Engineer: A glutamine on a strand of the Cadherin-15 cadherin domain offers its backbone to a 67-residue minibinder. How does the starting design meet it?

The target sequence is: VLAPPPPGSLCSEPHQGPGLLLGATDEDLPPHGAPFHFQLSPRLPELGRNWSLSQVNVSHARLRPRHQVPEGLHRLSLLLRDSGQPPQQREQPLNVTVCRCGKDGVCLP

The starting binder is: MSKKKFKLEIKSYIKKDAYGFWEWHGIIYLNGRVINIMTEPREDYRDESKKAFIKKFKKIKKELKKQ

Predicted complex (target, then binder):
């Protein structure tokens, strides 16, 4: 099963912190070959206008807002796809808490 | 120790993503198999990501030559 890590927090400003690192974690499944592909769900096209994914290696991607986004809970959805034969994919909900951050990139209370 | 022969290749290209934004792609192959990938959909980071990816390629090349 493809699964990103548990959702975390993001700073409202796009470059104030490191963004949210997402990974295909160890699963109790037969290995389906890397690379794993992360994509914002095409069913919600507004996600791509507000959020970006940068793939950082064969199993990880980093999520950032494209511009300042409101604080609070944001409900996103990802499409995760492996490179197996046949390729498998799934929609994965992802809840992200957006906060205002201090200089250290840590959420303010 | 004898040197191993490695076919190490790097490729990069730009394509439009599903959301209409241009993104840069980088891929490193070792003996025909993908060992690293990176994408950068942000124009202001594209050149820095490309530089970092080339550095990683050179680092891998150096490590293979030590063997």
């Amino acid at each position: 099963v493809l699964a990103p890590p548990p959702p975390g927090s993001l700073c409202s400003e796009p470059h104030q912190g490191p963004g949210l690192l997402l990974g295909a974690t160890d699963e109790d499944l037969p290995p389906h070959g890397a690379p794993f592909h992360f994509q914002l769900s095409p069913r919600l096209p507004e996600l791509g206008r507000n959020w970006s994914l940068s793939q950082v290696n064969v199993s990880h991607a980093r999520l950032r807002p494209r511009h300042q986004v409101p604080e609070g809970l944001h409900r996103l959805s990802l499409l995760l796809r492996d490179s197996g034969q046949p390729p498998q994919q799934r929609e994965q909900p992802l809840n992200v808490t957006v906060c205002r951050c201090g200089k250290d990139g840590v959420c303010l209370p | 120790m004898s040197k191993k022969k490695f076919k190490l290749e790097i490729k990069s290209y730009i394509k439009k993503d599903a959301y209409g934004f241009w993104e840069w792609h980088g891929i490193i192959y070792l003996n025909g198999r993908v060992i690293n990938i990176m994408t950068e959909p942000r124009e202001d980071y594209r050149d820095e990501s490309k530089k970092a990816f080339i550095k990683k390629f050179k680092k891998i090349k150096k490590e293979l030559k030590k063997q």

Analyst: That is target Q55, which pairs backbone to backbone with T39 on the binder's third strand. Nearby, binder V34 and I37 rest against target P35. Farther out, binder Y19 reaches target L40 and G48, binder F21 meets target R66, and binder R42 and Y45 hydrogen-bond to target H15. All structures and outcomes here are model predictions, untested by experiment.

Engineer: Can I order the binder change Y19M without worrying about losing binding?

Analyst: No, binding is predicted to drop, so the start remains the running best. The loop tyrosine hydrogen-bonds to the backbone of target L40 and lies against L40 and G48. With methionine, the binder has no reliable placement, possibly because it lacks both the ring and the hydroxyl.

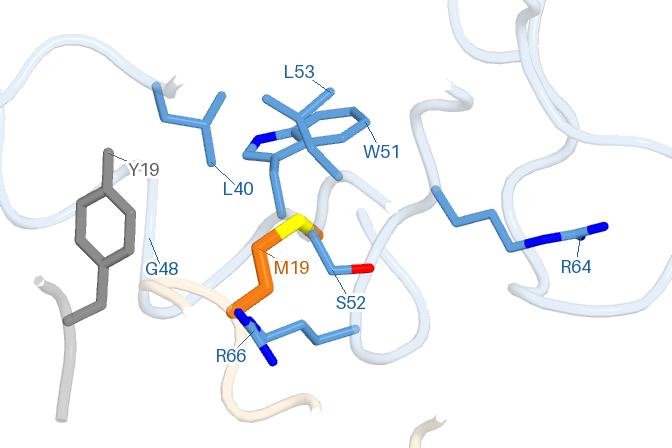
Y19M laid onto the earlier pose, with the old side chain gray, the new one orange and target residues, including L40 and G48, blue. Throughout, dashed lines are the polar contacts of just the one model drawn; the text goes by what most predictions agree on, which may be fewer bonds.

Engineer: Does N36Q strengthen or weaken the complex?

Analyst: It strengthens the modelled complex and becomes the running best. The third-strand asparagine only grazes target V56, N57 and V58, whereas glutamine, one carbon longer, rests on N57. Binder I37 also gains a backbone hydrogen bond with target N57. That extended pairing may outweigh the contacts lost between binder P41 and target L53, and binder R42 and target H15.

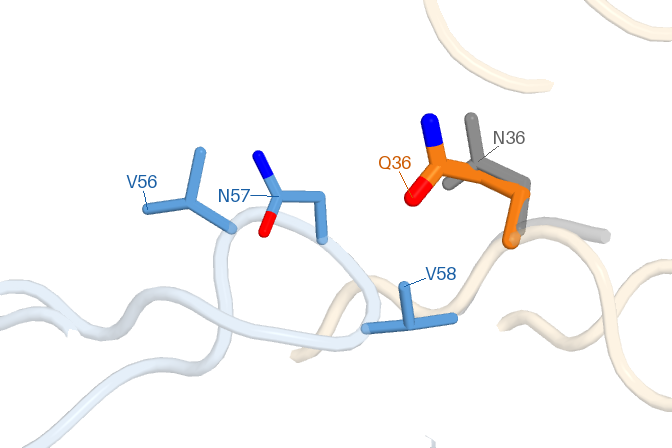
N36Q beside target V56, N57 and V58.

Engineer: Is the T39N mutant a stronger binder?

Analyst: No, it is predicted to be far weaker, so threonine stays. Besides pairing backbones with target Q55, threonine lies against it and bonds to its backbone through the hydroxyl. The mutant finds no dependable pose. Asparagine can also donate hydrogen bonds, so the difficulty may be its fit within this particular sequence.

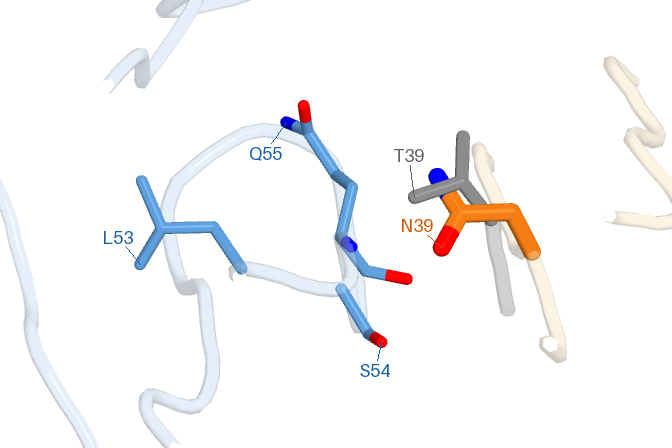
T39N beside target L53, S54 and Q55.

Engineer: Determine whether binding rises after I35M.

Analyst: No, computed binding falls sharply, and the change is dropped. This third-strand isoleucine only brushes target V58, so its contacts do not explain why the mutant cannot be placed with confidence. Perhaps a side chain branched close to the backbone supports the strand better than flexible methionine.

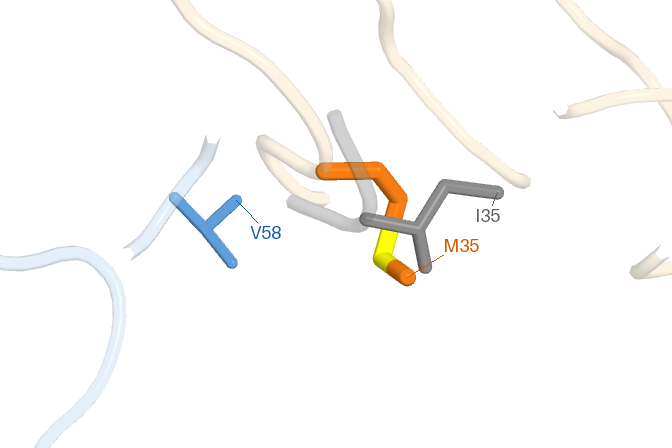
I35M beside target V58.

Engineer: V34F, D44T and Y45G together: good idea or bad idea for binding?

Analyst: Bad idea; predicted binding drops steeply, and none is kept. In the running best, binder V34 touches target P35, while loop residues D44 and Y45 both hydrogen-bond to target H15. The mutant has no settled pose. Crowding the proline or stripping the histidine of its partners could each contribute.

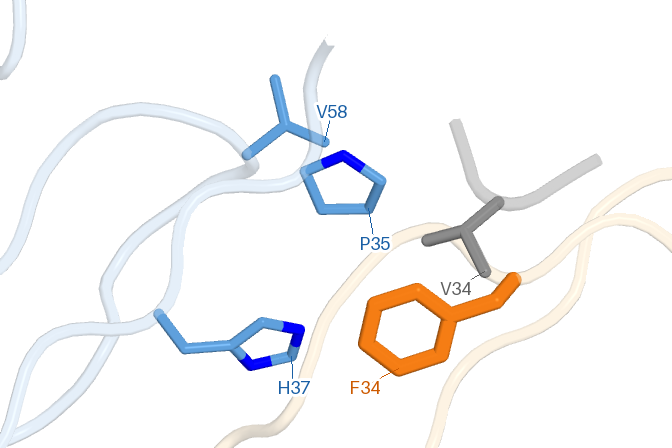
V34F beside target P35, H37 and V58.

Engineer: Can I order F21L, I37R and D44N together without risking binding?

Analyst: No, expect a large loss; the running best stands. Binder F21 lies on target R66, binder I37 on target P35 and Q55, and binder D44 bonds to target H15. No trustworthy arrangement emerges afterward. Putting a charge into isoleucine's packing site is one plausible cause, but the changes cannot be separated.

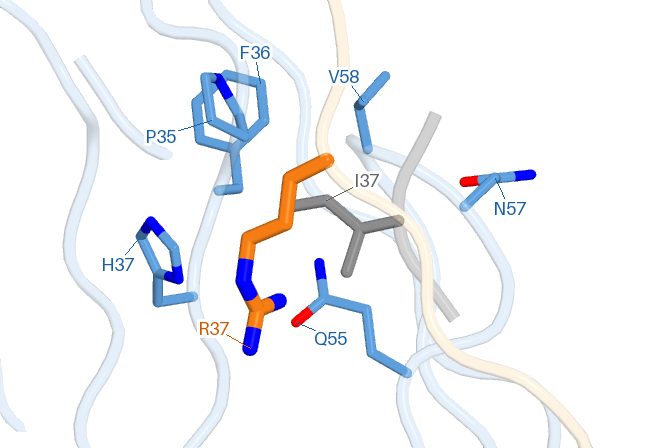
I37R laid onto the earlier pose, near target P35, Q55, N57 and V58.

Engineer: Do P41D, Y45R and I54K strengthen or weaken the complex?

Analyst: They weaken it greatly in the prediction and are discarded. Beforehand, binder P41 skims target S52 and S54, binder Y45 bonds to target H15, and I54 in the binder's helix has no stable target contact. The mutant's placement is uncertain. Losing the tyrosine may hurt, or lysine may disturb the binder's own fold.

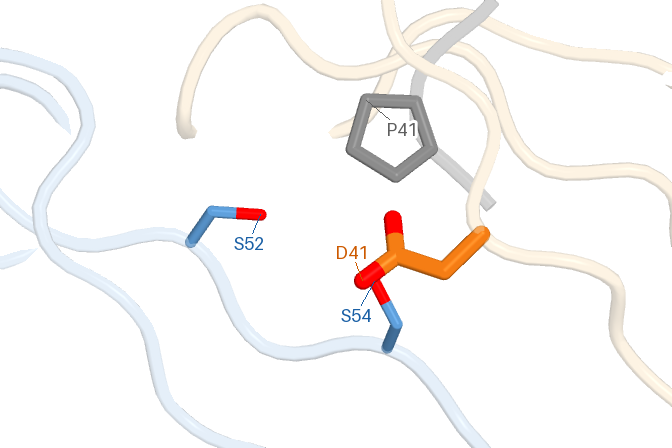
P41D laid onto the earlier pose, near target S52 and S54.

Engineer: Is the R42D mutant a stronger binder?

Analyst: Yes, it is predicted to be stronger and becomes the running best. Neither residue at this loop position holds the target steadily in this comparison, which suggests an indirect effect. Binder E40 and the T39 backbone gain hydrogen bonds to target S54. Binder I37 trades target P35 for V58, and binder Q36 loses its packing against target N57.

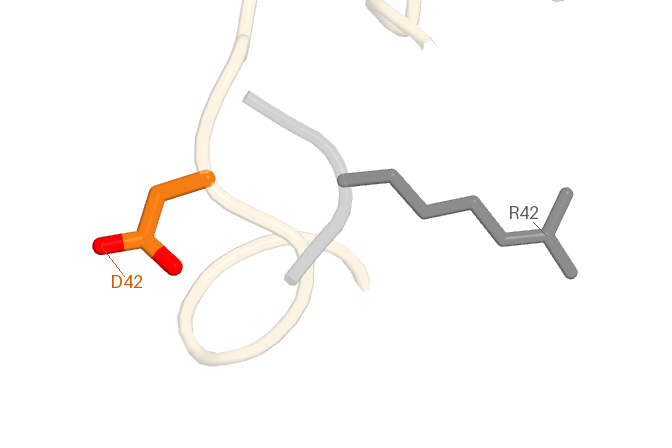
R42D with the old binder laid onto the new pose and no target residue close enough to draw.

Engineer: Determine whether binding rises after T39Y.

Analyst: No, it falls a long way in the model, so T39 stays. Tyrosine preserves backbone pairing with target Q55, lies against S54 and Q55, and bonds to the backbone of target F38. But the side-chain bond to Q55 disappears, as do the bonds from binder positions 39 and 40 to target S54. The ring may be too bulky for this polar junction.

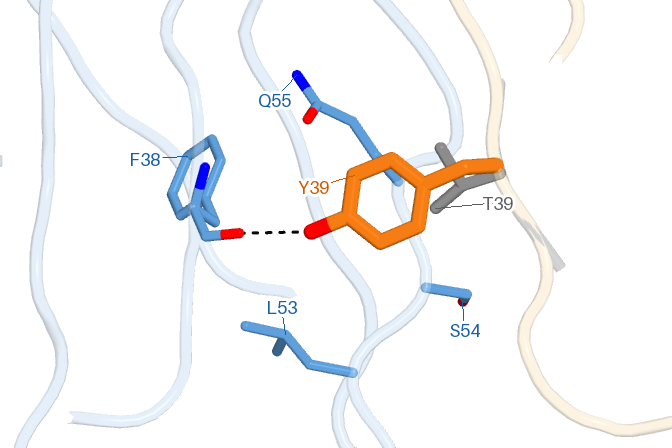
T39Y beside target F38, L53, S54 and Q55.

Engineer: F21Y, V34A and Q36R: good idea or bad idea?

Analyst: Bad idea; expected affinity drops heavily, and the running best is unchanged. Binder F21 and V34 cover target R66 and P35 respectively, while binder Q36 hardly reaches target N57 and V58. The mutant adopts no convincing pose. Alanine may leave the proline uncovered, though either other change could be responsible.

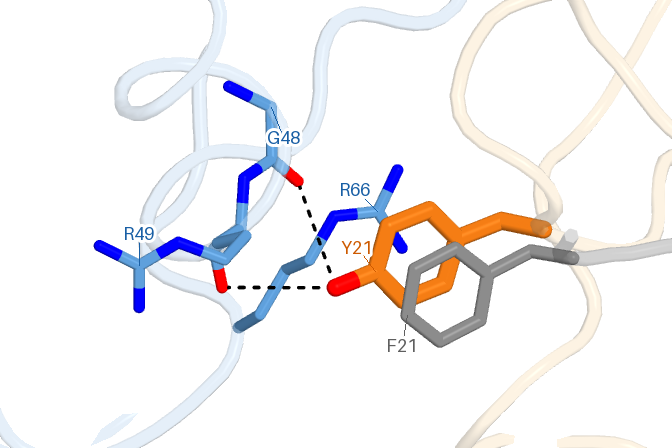
F21Y beside target G48, R49 and R66.

Engineer: Can I order K56H without worrying about binding?

Analyst: Yes, predicted binding holds about steady, though without a gain the change is not kept. Lysine on the binder's helix hydrogen-bonds to the backbone of target V56; histidine makes no lasting contact. Meanwhile, binder Q36 gains packing against target N57 and a bond to the backbone of target V58, which may compensate.

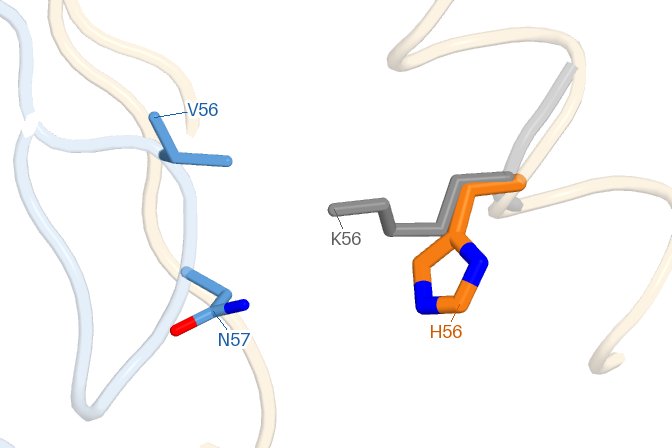
K56H beside target V56 and N57.

Engineer: Do E23F, I37K and Y45Q strengthen or weaken the complex?

Analyst: They are predicted to weaken it severely, and none carries forward. Binder E23 only grazes target L53, but binder I37 rests on target Q55 and V58, and binder Y45 on target R64. The mutant cannot be placed reliably. Losing those two packing side chains is a reasonable suspect, although neither change is isolated.

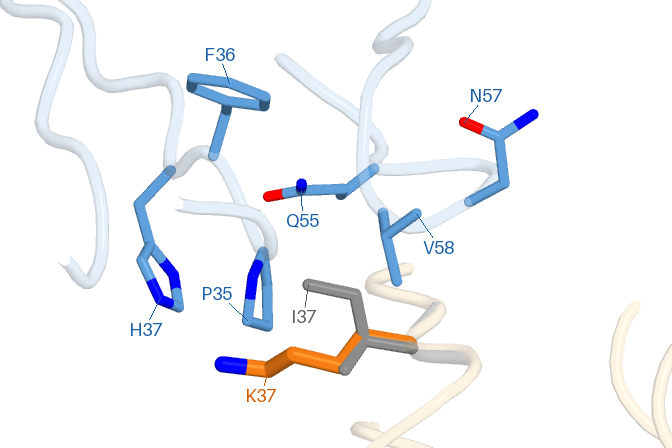
I37K laid onto the earlier pose, near target P35, Q55, N57 and V58.

Engineer: Is the I35V mutant a stronger binder?

Analyst: Yes, stronger by prediction, and it becomes the running best. Both side chains merely brush target V58, while binder I37 shifts its packing from target V58 to P35. Those contacts explain little. Valine keeps the strand-friendly branching that methionine lacks, and its smaller size may let the strand settle better.

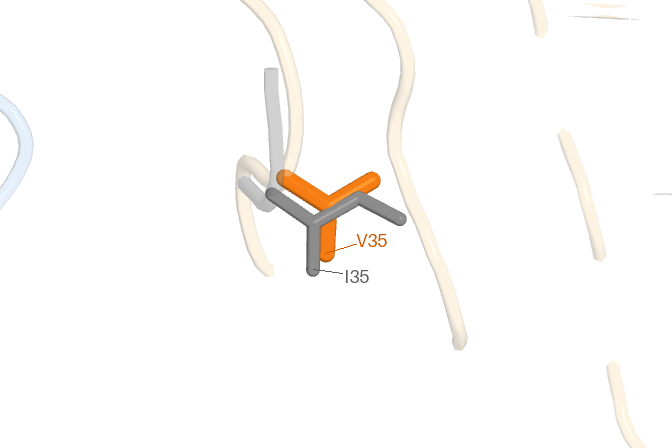
I35V, with no target residue close enough to draw.

Engineer: Determine whether binding rises after T39S.

Analyst: No, computed binding stays about flat, so the running best keeps threonine. Serine retains both the backbone pairing and the side-chain bond with target Q55, but gives up packing there and the bond to target S54. Binder I37 gains contact with target V58 and loses its backbone bond to N57. A small hydrogen-bond donor seems sufficient here.

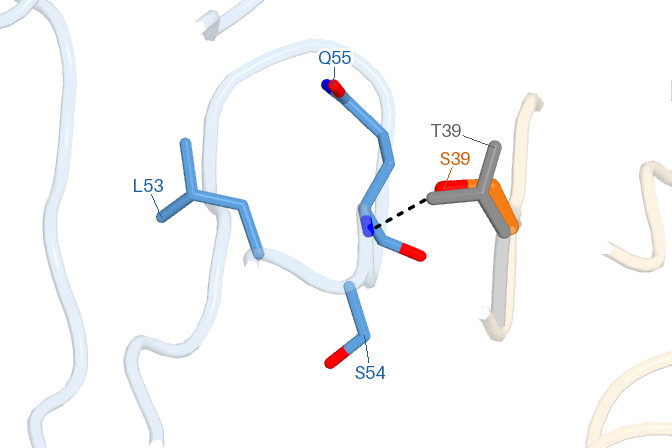
T39S beside target L53, S54 and Q55.

Engineer: T39N, P41D and D42N: good idea or bad idea?

Analyst: Good idea; predicted affinity rises, and all three enter the running best. Binder N39 keeps threonine's interactions with target Q55, though not the bond to S54. Where binder P41 lies along target S52 to S54, aspartate hydrogen-bonds to S52 and forms a salt bridge with target R66, which binder D17 relinquishes. Binder D42 bonds to target H15 in this comparison, whereas N42 only skims target S52. Binder M38 gains target V56, and binder I37 moves from target P35 to V58.

T39N alone fares much worse in the earlier background, so its surroundings appear to matter. The new salt bridge is an attractive explanation, but no single change can take the credit.

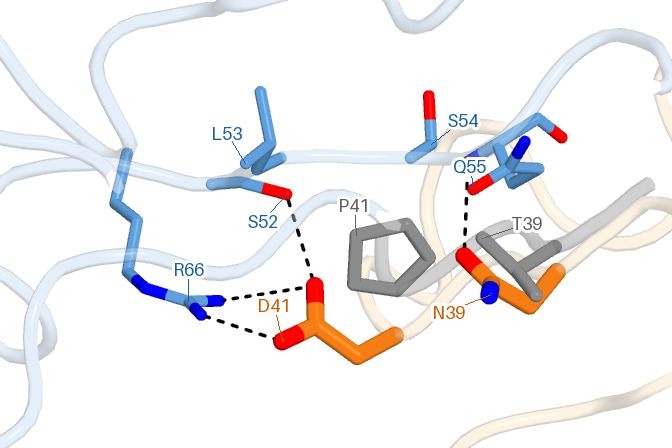
T39N and P41D beside target S52, S54, Q55 and R66.

Engineer: Can I order V35M without losing binding?

Analyst: No, binding is expected to drop, so valine stays. Either residue makes only glancing contact with target V58. With methionine, binder I37 loses its backbone bond to target N57, although binder Y19 gains contacts with target P45 and R49. As with I35M, losing the branch may loosen the strand.

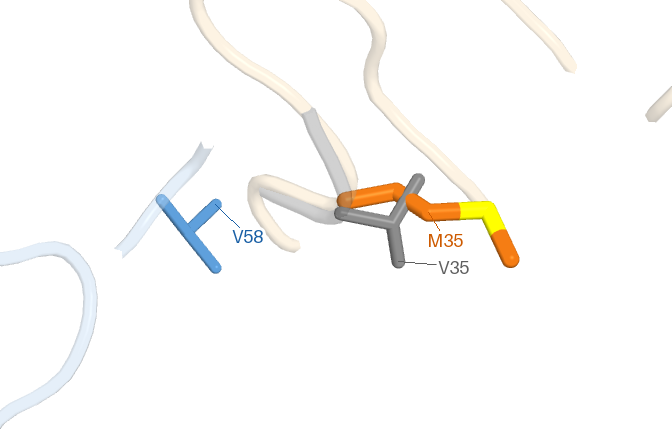
V35M beside target V58.

Engineer: Do V35F, N39S and Y45W strengthen or weaken the complex?

Analyst: They weaken the modelled complex greatly and are not kept. Phenylalanine, like valine, scarcely reaches target V58. Serine keeps the hydrogen bonds to target Q55 but loses the packing. Tryptophan lies against target P14, H15 and R64 without tyrosine's hydrogen bonds to the latter two. Binder I37 loses its backbone bond to target N57, and binder M38 leaves target V56. Together these losses may outweigh new polar contacts from binder E40 to target S54 and R64, and from binder D41 to target R66.

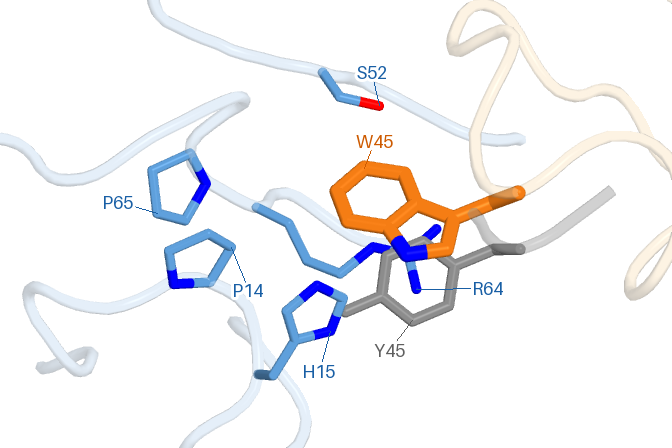
Y45W beside target P14, H15 and R64.

Engineer: Which design is best overall?

Analyst: The one carrying I35V, N36Q, T39N, P41D and R42N, the last by way of R42D. Its predicted binding is far better than the start's, and its interface is modelled with confidence.

Its sequence is: MSKKKFKLEIKSYIKKDAYGFWEWHGIIYLNGRVVQIMNEDNEDYRDESKKAFIKKFKKIKKELKKQ

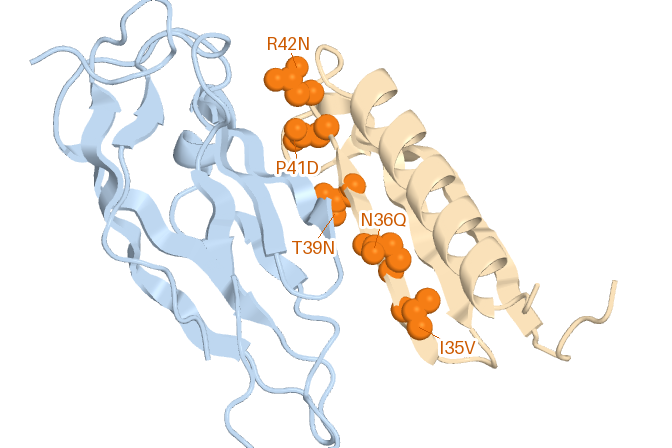
The whole final complex, with the target pale blue, the binder pale orange and side chains that differ from the start as orange spheres.

Engineer: What does this target want from a binder?

Analyst: The predictions favor a strand that pairs with target Q55 and N57 through the backbones of binder positions 39 and 37. Position 39 suits a compact hydrogen-bond donor: threonine, serine or, alongside D41 and N42, asparagine. Position 35 does best with small, branched valine, and position 36 with glutamine against target N57. Hydrophobic binder V34, I37 and M38 cover target P35, V58 and V56 respectively.

Around the strand, the favored design places acidic D41 by target S52 and R66, aromatic Y19 and F21 against target G48 and R66, and hydrogen-bonding D44 and Y45 at target H15, with the tyrosine also reaching target R64.

The predictions argue against methionine at binder positions 19 and 35, and tyrosine at 39. Positive charge at 37 and replacements for V34, F21 or Y45 also look unfavorable, though that evidence comes only from mutants with several changes.